# Tuning a nanobody against a Eubacteriales protein

The starting design was a 116-residue nanobody aimed at a large polyvalent protein associated domain-containing protein from Eubacteriales. Every structure and binding outcome described here was computed, not measured.

Target sequence, possibly a single domain: MSDIEEILAALTPKWFDRATVYTGSEGEFRYRFRREKETVSAAVYTRLCYEKAEDVEEREFPRDEQGVESLRQWVAERYQSFLSSNKG

Starting nanobody: QVQLQESGGGLVQAGGSLRLSCAASGNISNLIFRGWYRQAPGKEREFVAGILRRILGFADSVKGRFTISRDNAKNTVYLQMNSLKPEDTAVYYCAAEDQYTGTRYWGQGTQVTVSS

Structure prediction before any mutation:
Amino acid sequence: MSDIEEILAALTPKWFDRATVYTGSEGEFRYRFRREKETVSAAVYTRLCYEKAEDVEEREFPRDEQGVESLRQWVAERYQSFLSSNKG
Amino acid sequence: QVQLQESGGGLVQAGGSLRLSCAASGNISNLIFRGWYRQAPGKEREFVAGILRRILGFADSVKGRFTISRDNAKNTVYLQMNSLKPEDTAVYYCAAEDQYTGTRYWGQGTQVTVSS
Repeated sequence: MSDIEEILAALTPKWFDRATVYTGSEGEFRYRFRREKETVSAAVYTRLCYEKAEDVEEREFPRDEQGVESLRQWVAERYQSFLSSNKG
Repeated sequence: QVQLQESGGGLVQAGGSLRLSCAASGNISNLIFRGWYRQAPGKEREFVAGILRRILGFADSVKGRFTISRDNAKNTVYLQMNSLKPEDTAVYYCAAEDQYTGTRYWGQGTQVTVSS
């Protein structure tokens, strides 16, 4: 399990009831979640903050067990794409 | 057992800043969450900010104004509060949660008062 997958494994529907905005990073790879009424909006981006980044990809997920699992998988996939693009 | 000790509260003018500290001691290796809650007079204790492993979480009311960080060498979590408003006035409690038992630990609380 990669470092980001281990970190994301702590995310559960119950955790998303606690705060409305969540942020994290792995090097230059960054992610942000926002709790909505019945969904969580997830964004991934690099460099800068969420509000200023130009490469933001966003997706919504249900706030149930399956939705949070899909969120974790999506962020992990985006991180792998980031690593593949970044030869550095 | 885990003991939490807060410090850094006080009186500050609106627009000012404060930095709260929460040192942890005891059996802290299993803590998955470190964070802050606050309680104003006549209100329920509410979540402010926290760290779940390495993911930061914020209440909507403090997003963009507060930041949270950790110094693992000192077993201390910090809450940096900027652009303070009178409505931030409250007793701030640090909290920690054990990964395996789910036990939540609380500090004693520190008063933050923001005057206009």

Numbering runs sequentially along each chain, not by an antibody scheme. All mutations were in the nanobody.

The nanobody sat with its CDR2 loop between the target's helices and a strand. Its Leu52, Arg53, Arg54 and Ile55 covered a largely nonpolar patch including target Ile7, Ala10, Leu11 and Trp15, while its Leu56 and Phe58 made backbone hydrogen bonds along target Thr20 to Thr23. From CDR1, Phe33 touched target Trp15. In CDR3, Glu97 and Arg104 lay near target Arg18. This was the first working design.

## 1. Arg54 to Tyr, Gly57 to Asn

In CDR2, Arg54 had rested on target Ile7 and formed a salt bridge with Glu26, while Gly57 only grazed target Ala19, Val21 and Tyr22. The prediction for Tyr54 with Asn57: probable severe impairment.

No reliable pose emerged, and the variant was dropped. Losing the charge pair may have mattered, though Asn57 could also have been responsible.

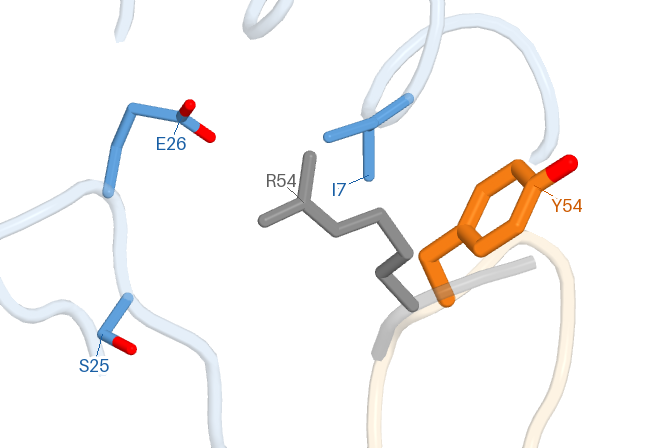
Arg54 to Tyr near target Ile7, Ser25 and Glu26, overlaid on the earlier pose, with the old side chain gray, the new one orange and target residues blue. The close-ups each come from a single predicted structure, whose polar contacts are dashed; the text goes by what most predictions agree on, which may be fewer bonds.

## 2. Arg34 to Met, Leu52 to Glu

The nanobody's Arg34, in CDR1, had no lasting target contact, and its Leu52 lay against target Ala10 and Trp15. With Met34 and Glu52, binding was expected to be better, and this became the working design.

Glu52 hydrogen-bonded to target Trp15 and formed a salt bridge with Arg18. Nanobody Phe33 shifted toward that arginine, and Arg54 traded target Ile7 for Asp3. The added charge pairing plausibly helped, but Met34, though it made no steady contact, may have contributed.

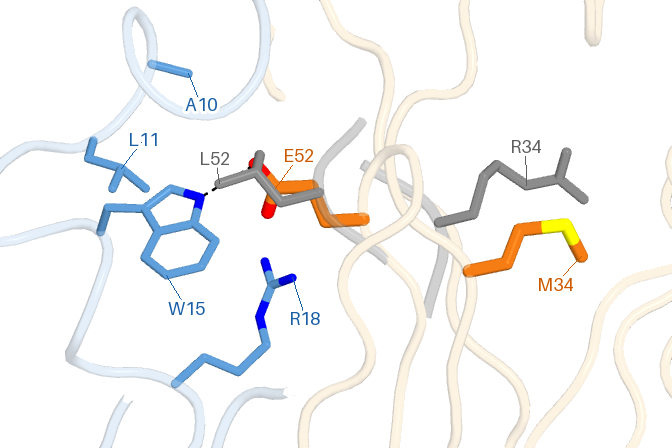
Leu52 to Glu and Arg34 to Met, with target Ala10, Leu11, Trp15 and Arg18.

## 3. Gly57 to Phe, Gly102 to Lys

Gly57 had skimmed the start of the target strand, and Gly102 in CDR3 had no steady contact. Mutating them to Phe and Lys greatly compromised predicted affinity, so neither was kept.

Phe57 packed against target Arg18, Ala19 and Tyr22, while nanobody Phe58 lost its backbone bonds to target Thr20 and Val21. Lys102 found no partner. Extra positive charge may have been unwelcome, but the contacts did not settle the cause.

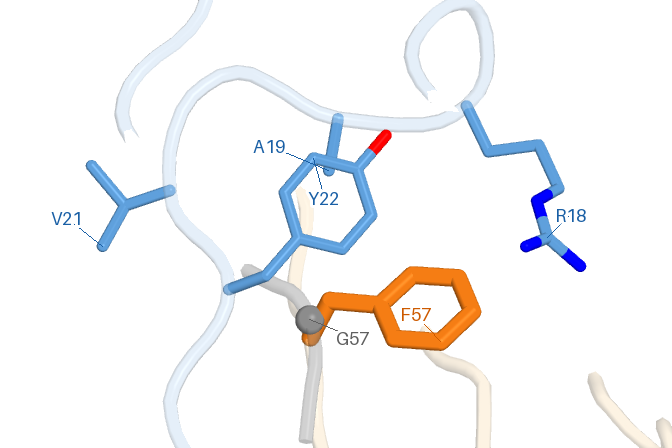
Gly57 to Phe beside target Arg18, Ala19, Val21 and Tyr22.

## 4. Phe33 to Leu, Arg54 to Tyr

Nanobody Phe33 had leaned on target Arg18, and Arg54 had paired with target Asp3 and Glu26. With Leu33 and Tyr54, the modelled complex showed severely impaired binding.

The variant had no dependable pose and was discarded. Tyrosine could not replace the salt bridges, and leucine offered less packing surface, so either might have been at fault.

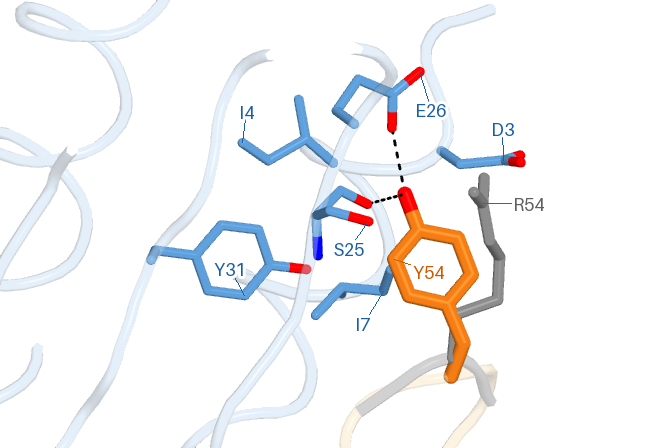
Arg54 to Tyr among target Asp3, Ile7, Glu26 and Tyr31.

## 5. Glu52 to Ser, Leu56 to Ile

Glu52 had engaged target Trp15 and Arg18, and Leu56 had bonded through its backbone to target Thr23. According to the prediction, the Ser52 and Ile56 variant bound worse than the working design, which stayed.

Ile56 kept the backbone bond. Ser52 still touched target Trp15 but lost the hydrogen bond and salt bridge. Serine probably offered too little of either charge or nonpolar bulk, though isoleucine's branching may also have cost something.

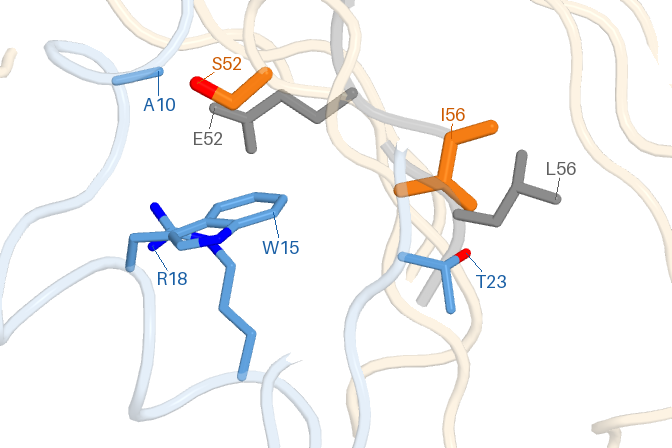
Glu52 to Ser and Leu56 to Ile, with target Ala10, Trp15, Arg18 and Thr23.

## 6. Phe58 to Leu, Arg104 to His

Phe58 had made backbone bonds to target Thr20 and Val21, and Arg104 had sat near the like-charged target Arg18. The computed verdict on Leu58 with His104: probable heavy impairment.

Leu58 preserved the bonds and His104 no longer crowded the target arginine, so the contacts did not explain the decline. Both were dropped.

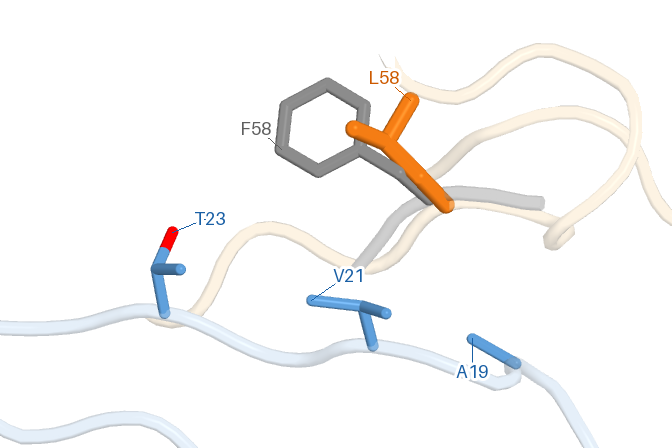
Phe58 to Leu beside target Ala19, Val21 and Thr23.

## 7. Ile55 to Leu, Leu56 to Glu

Ile55 had nestled among target Ile7, Trp15, Tyr22, Tyr31 and Phe33, while Leu56 held the strand at target Thr23. With Leu55 and Glu56, binding was predicted to be far poorer.

No convincing pose remained, and the pair was rejected. The aromatic pocket may have needed isoleucine's shape, or a charge beside it may have been disruptive.

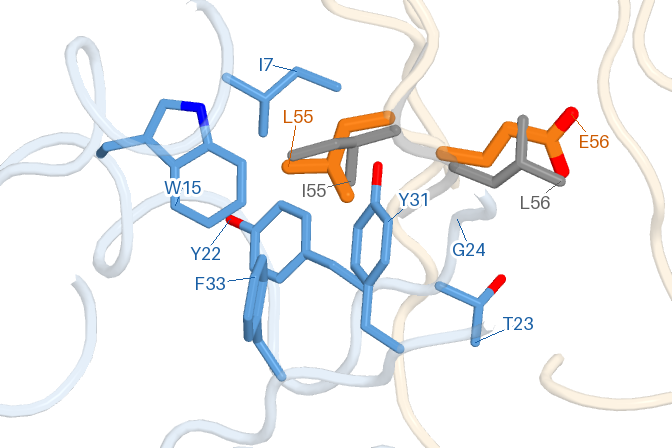
Ile55 to Leu and Leu56 to Glu, with target Ile7, Trp15, Tyr22, Thr23, Tyr31 and Phe33.

## 8. Leu56 to Arg, Gly57 to Val

Leu56 and Gly57 had run alongside the target strand, bonding to Thr23 and brushing Val21 and Tyr22. Mutating them to Arg and Val sharply reduced predicted affinity.

The variant could not be placed reliably and was set aside. A charge at 56, or branching close to the backbone at 57, could have disturbed the strand pairing.

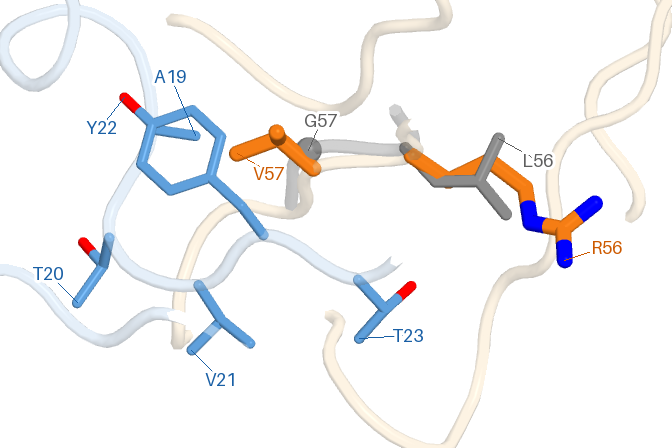
Leu56 to Arg and Gly57 to Val, overlaid on the earlier pose beside target Ala19 through Thr23.

## 9. Glu52 to Leu, Arg104 to Glu

Both old residues had faced target Arg18, Glu52 attracting it and Arg104 opposing it. Following the mutations to Leu52 and Glu104, the complex showed improved predicted binding and became the working design, with Met34 retained.

The restored leucine packed against target Ala10, Leu11 and Trp15, and Glu104 took over the salt bridge to Arg18. Nanobody Phe33 returned to target Trp15, and Arg54 to target Ile7. The pair seemingly combined nonpolar packing with relief of repulsion, although neither mutation was tested alone.

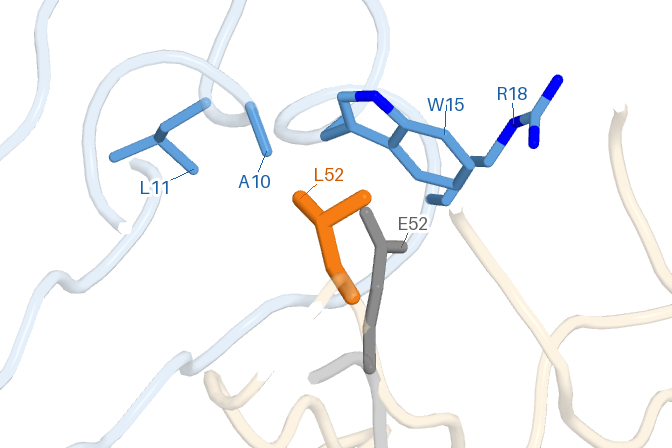
Glu52 to Leu among target Ala10, Leu11, Trp15 and Arg18.

## 10. Arg54 to Lys, Glu104 to Val

Arg54 had contacted target Ile7 and Glu26, and Glu104 had paired with target Arg18. The Lys54 and Val104 variant was predicted to bind about as well as the working design, and did not replace it.

Lys54 reproduced arginine's packing and salt bridge, while Val104 made no steady contact. Unless the effects cancelled, either long positive side chain served at 54, and the salt bridge from 104 was dispensable.

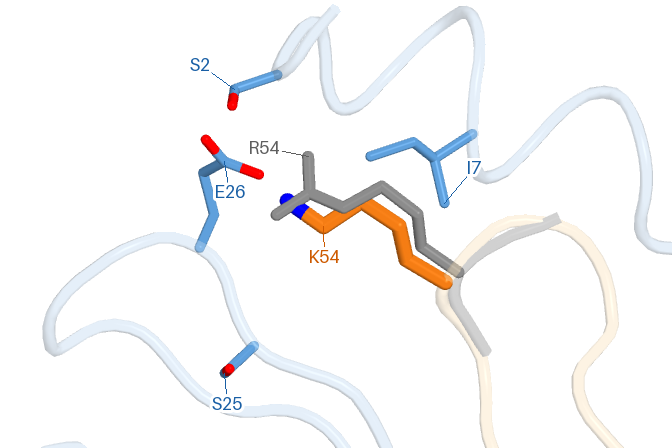
Arg54 to Lys near target Ser2, Ile7, Ser25 and Glu26.

## 11. Leu52 to Phe, Arg54 to Gln

Leu52 had covered target Ala10, Leu11 and Trp15, and Arg54 had spanned target Ile7 and Glu26. The forecast for Phe52 with Gln54: probable major impairment.

Phe52 reached toward target Arg18 and Tyr22, and nanobody Phe33 and Glu97 lost touch with target Trp15. Gln54 merely contacted target Asp3. The ring may have been too bulky, and the lost salt bridge may have compounded that. Neither was kept.

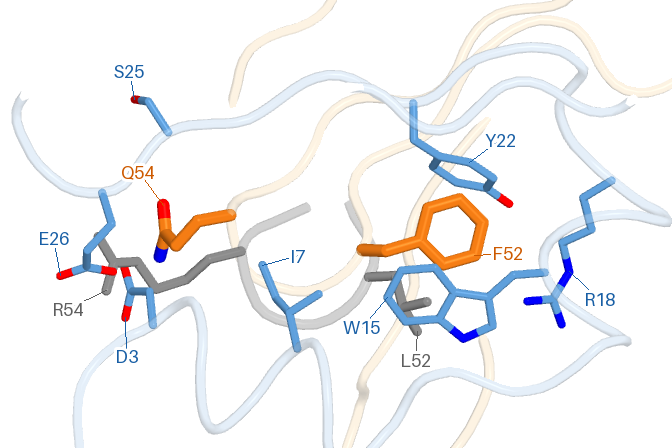
Leu52 to Phe and Arg54 to Gln, with target Asp3, Ile7, Trp15, Arg18, Tyr22 and Glu26.

## 12. Leu56 to Val, Glu104 to Leu

Leu56 had bonded to the backbone of target Thr23, and Glu104 had paired with target Arg18. With Val56 and Leu104, binding was expected to be much poorer, and the working design stood.

Val56 kept the backbone bond, but Leu104 lost the salt bridge, and nanobody Asp60 lost another to target Arg34. Since variant 10 had tolerated a nonpolar residue at 104, suspicion leaned toward Val56.

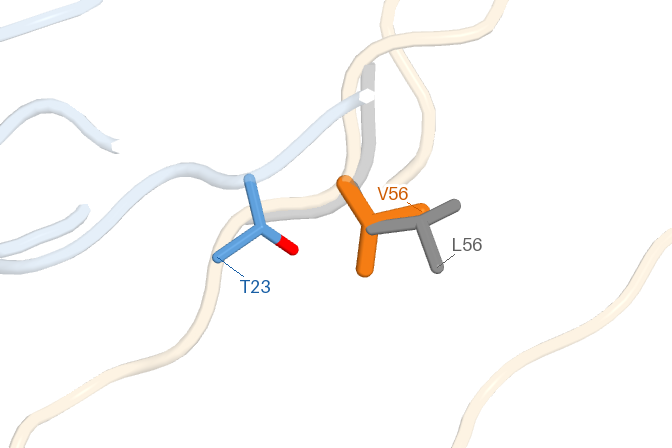
Leu56 to Val beside target Thr23.

## 13. Arg54 to Phe, Gly57 to Tyr

Arg54 had paired with target Glu26, and Gly57 had lightly brushed target Ala19, Val21 and Tyr22. Mutating them to Phe and Tyr badly compromised modelled affinity.

The variant lacked a trustworthy pose and was dropped. This fitted a need for positive charge at 54, leaving Tyr57's own effect unknown.

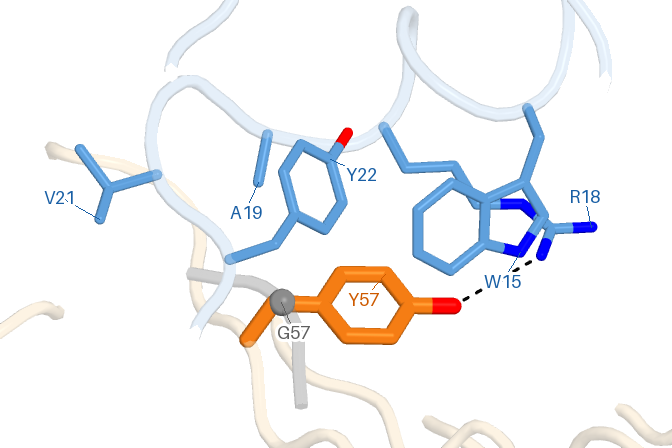
Gly57 to Tyr near target Trp15, Arg18, Ala19, Val21 and Tyr22.

## 14. Gly57 to Gln, Phe58 to Leu

Gly57 had made only glancing contact, beside Phe58's backbone bonds to target Thr20 and Val21. With Gln57 and Leu58, the complex showed greatly impaired predicted binding, so both were discarded.

Gln57 touched target Tyr22, and Leu58 kept only the bond to target Val21. Leu58 had also appeared in variant 6, hinting that the ring at 58 mattered beyond its backbone bonds.

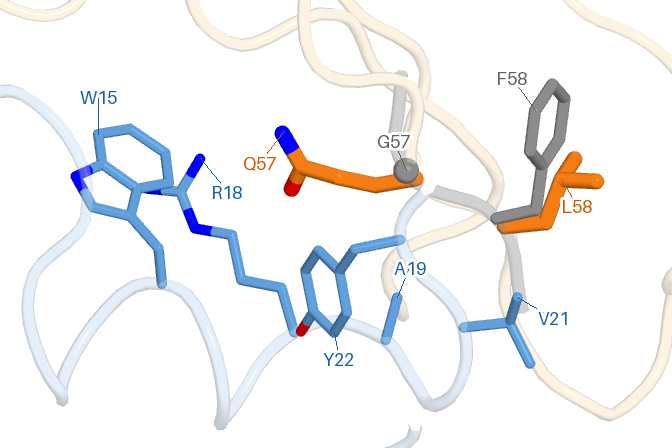
Gly57 to Gln and Phe58 to Leu, with target Trp15, Arg18, Ala19, Val21 and Tyr22.

## 15. Phe33 to Asn, Phe58 to Tyr

Nanobody Phe33 had packed against target Trp15, and Phe58 had paired with the target strand. According to the prediction, the Asn33 and Tyr58 variant bound far worse than the working design.

It yielded no credible pose and was not kept. Replacing an aromatic contact with a small polar side chain seemed the likelier cause, but Tyr58 could not be cleared.

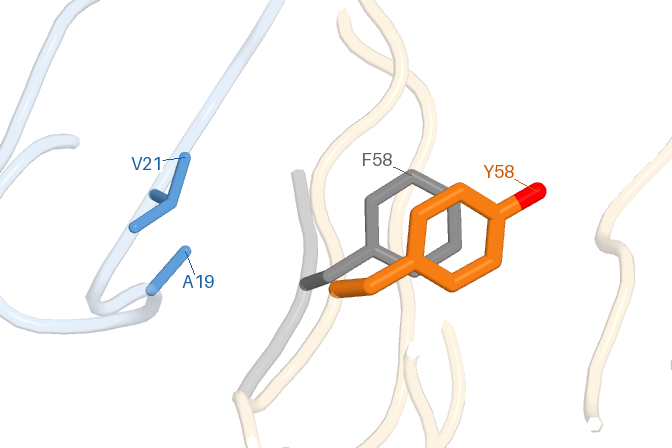
Phe58 to Tyr beside target Ala19 and Val21.

## 16. Gly57 to Phe, Thr103 to Ile

Gly57 had offered no side chain to the nearby target Ala19 and Tyr22, and Thr103 in CDR3 had no steady contact. The prediction for Phe57 with Ile103: probable improvement. This became the working design.

Phe57 packed against target Trp15, Arg18, Ala19 and Tyr22, while Ile103 made no lasting contact. Nanobody Phe58 again lost its backbone bonds, and Asp60 gained a hydrogen bond to target Thr20. The aromatic packing plausibly outweighed the loss. Since Phe57 had fared poorly in variant 3, its value apparently depended on the accompanying mutation or on residues 52 and 104.

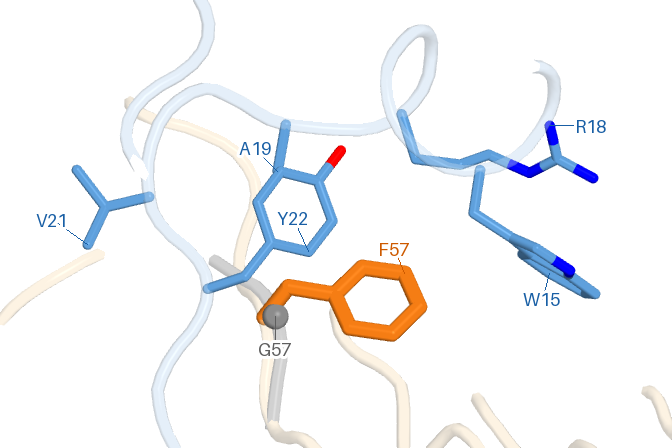
Gly57 to Phe among target Trp15, Arg18, Ala19, Val21 and Tyr22.

## 17. Arg54 to Tyr, Phe57 to Asp

Arg54 had contacted target Ile7 and Glu26, and Phe57 had lain against target Trp15, Arg18, Ala19 and Tyr22. With Tyr54 and Asp57, binding was predicted to be far poorer.

No reliable pose was found, and the variant was rejected. Removing both a salt bridge and aromatic packing was the likely reason.

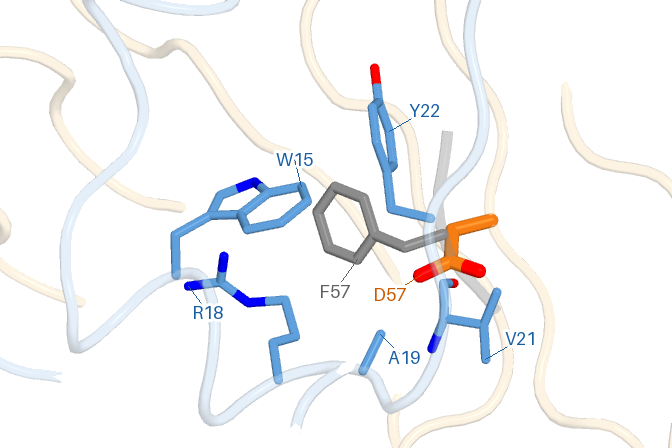
Phe57 to Asp near target Trp15, Arg18, Ala19, Val21 and Tyr22.

## What this target wants from a binder

The best design was variant 16, carrying Arg34 to Met, Gly57 to Phe, Thr103 to Ile and Arg104 to Glu. It had a confidently modelled interface and was predicted to bind far better than the start.

Final nanobody: QVQLQESGGGLVQAGGSLRLSCAASGNISNLIFMGWYRQAPGKEREFVAGILRRILFFADSVKGRFTISRDNAKNTVYLQMNSLKPEDTAVYYCAAEDQYTGIEYWGQGTQVTVSS

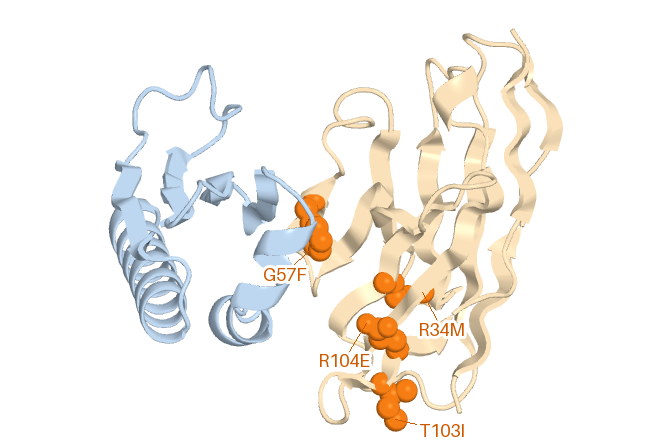
The final complex, with the target pale blue, the nanobody pale orange and side chains differing from the start shown as orange spheres.

The predictions favored a nonpolar core built on CDR2. Leu52 covered target Ala10, Leu11 and Trp15, and Ile55 lay against target Ile7, Leu11, Tyr22 and Tyr31. Nanobody Phe33 and, in this background, Phe57 added aromatic packing on target Trp15. Leu56 held the target strand at Thr23.

Around that core, they favored Arg or Lys at 54 facing target Glu26, and Glu or Val over Arg at 104. In the final model, target Arg18 met nanobody Tyr37, Phe47 and Phe57, with no clear salt bridge from Glu104. Nanobody Glu97 paired with target Lys14, and Asp60 bonded to target Thr20.

The predictions argued against uncharged residues at 54, especially aromatics, against Ser or Phe at 52, and against replacing the nanobody's Phe33, Ile55, Leu56 or Phe58. Because mutations always came in pairs, each of these preferences remained an inference.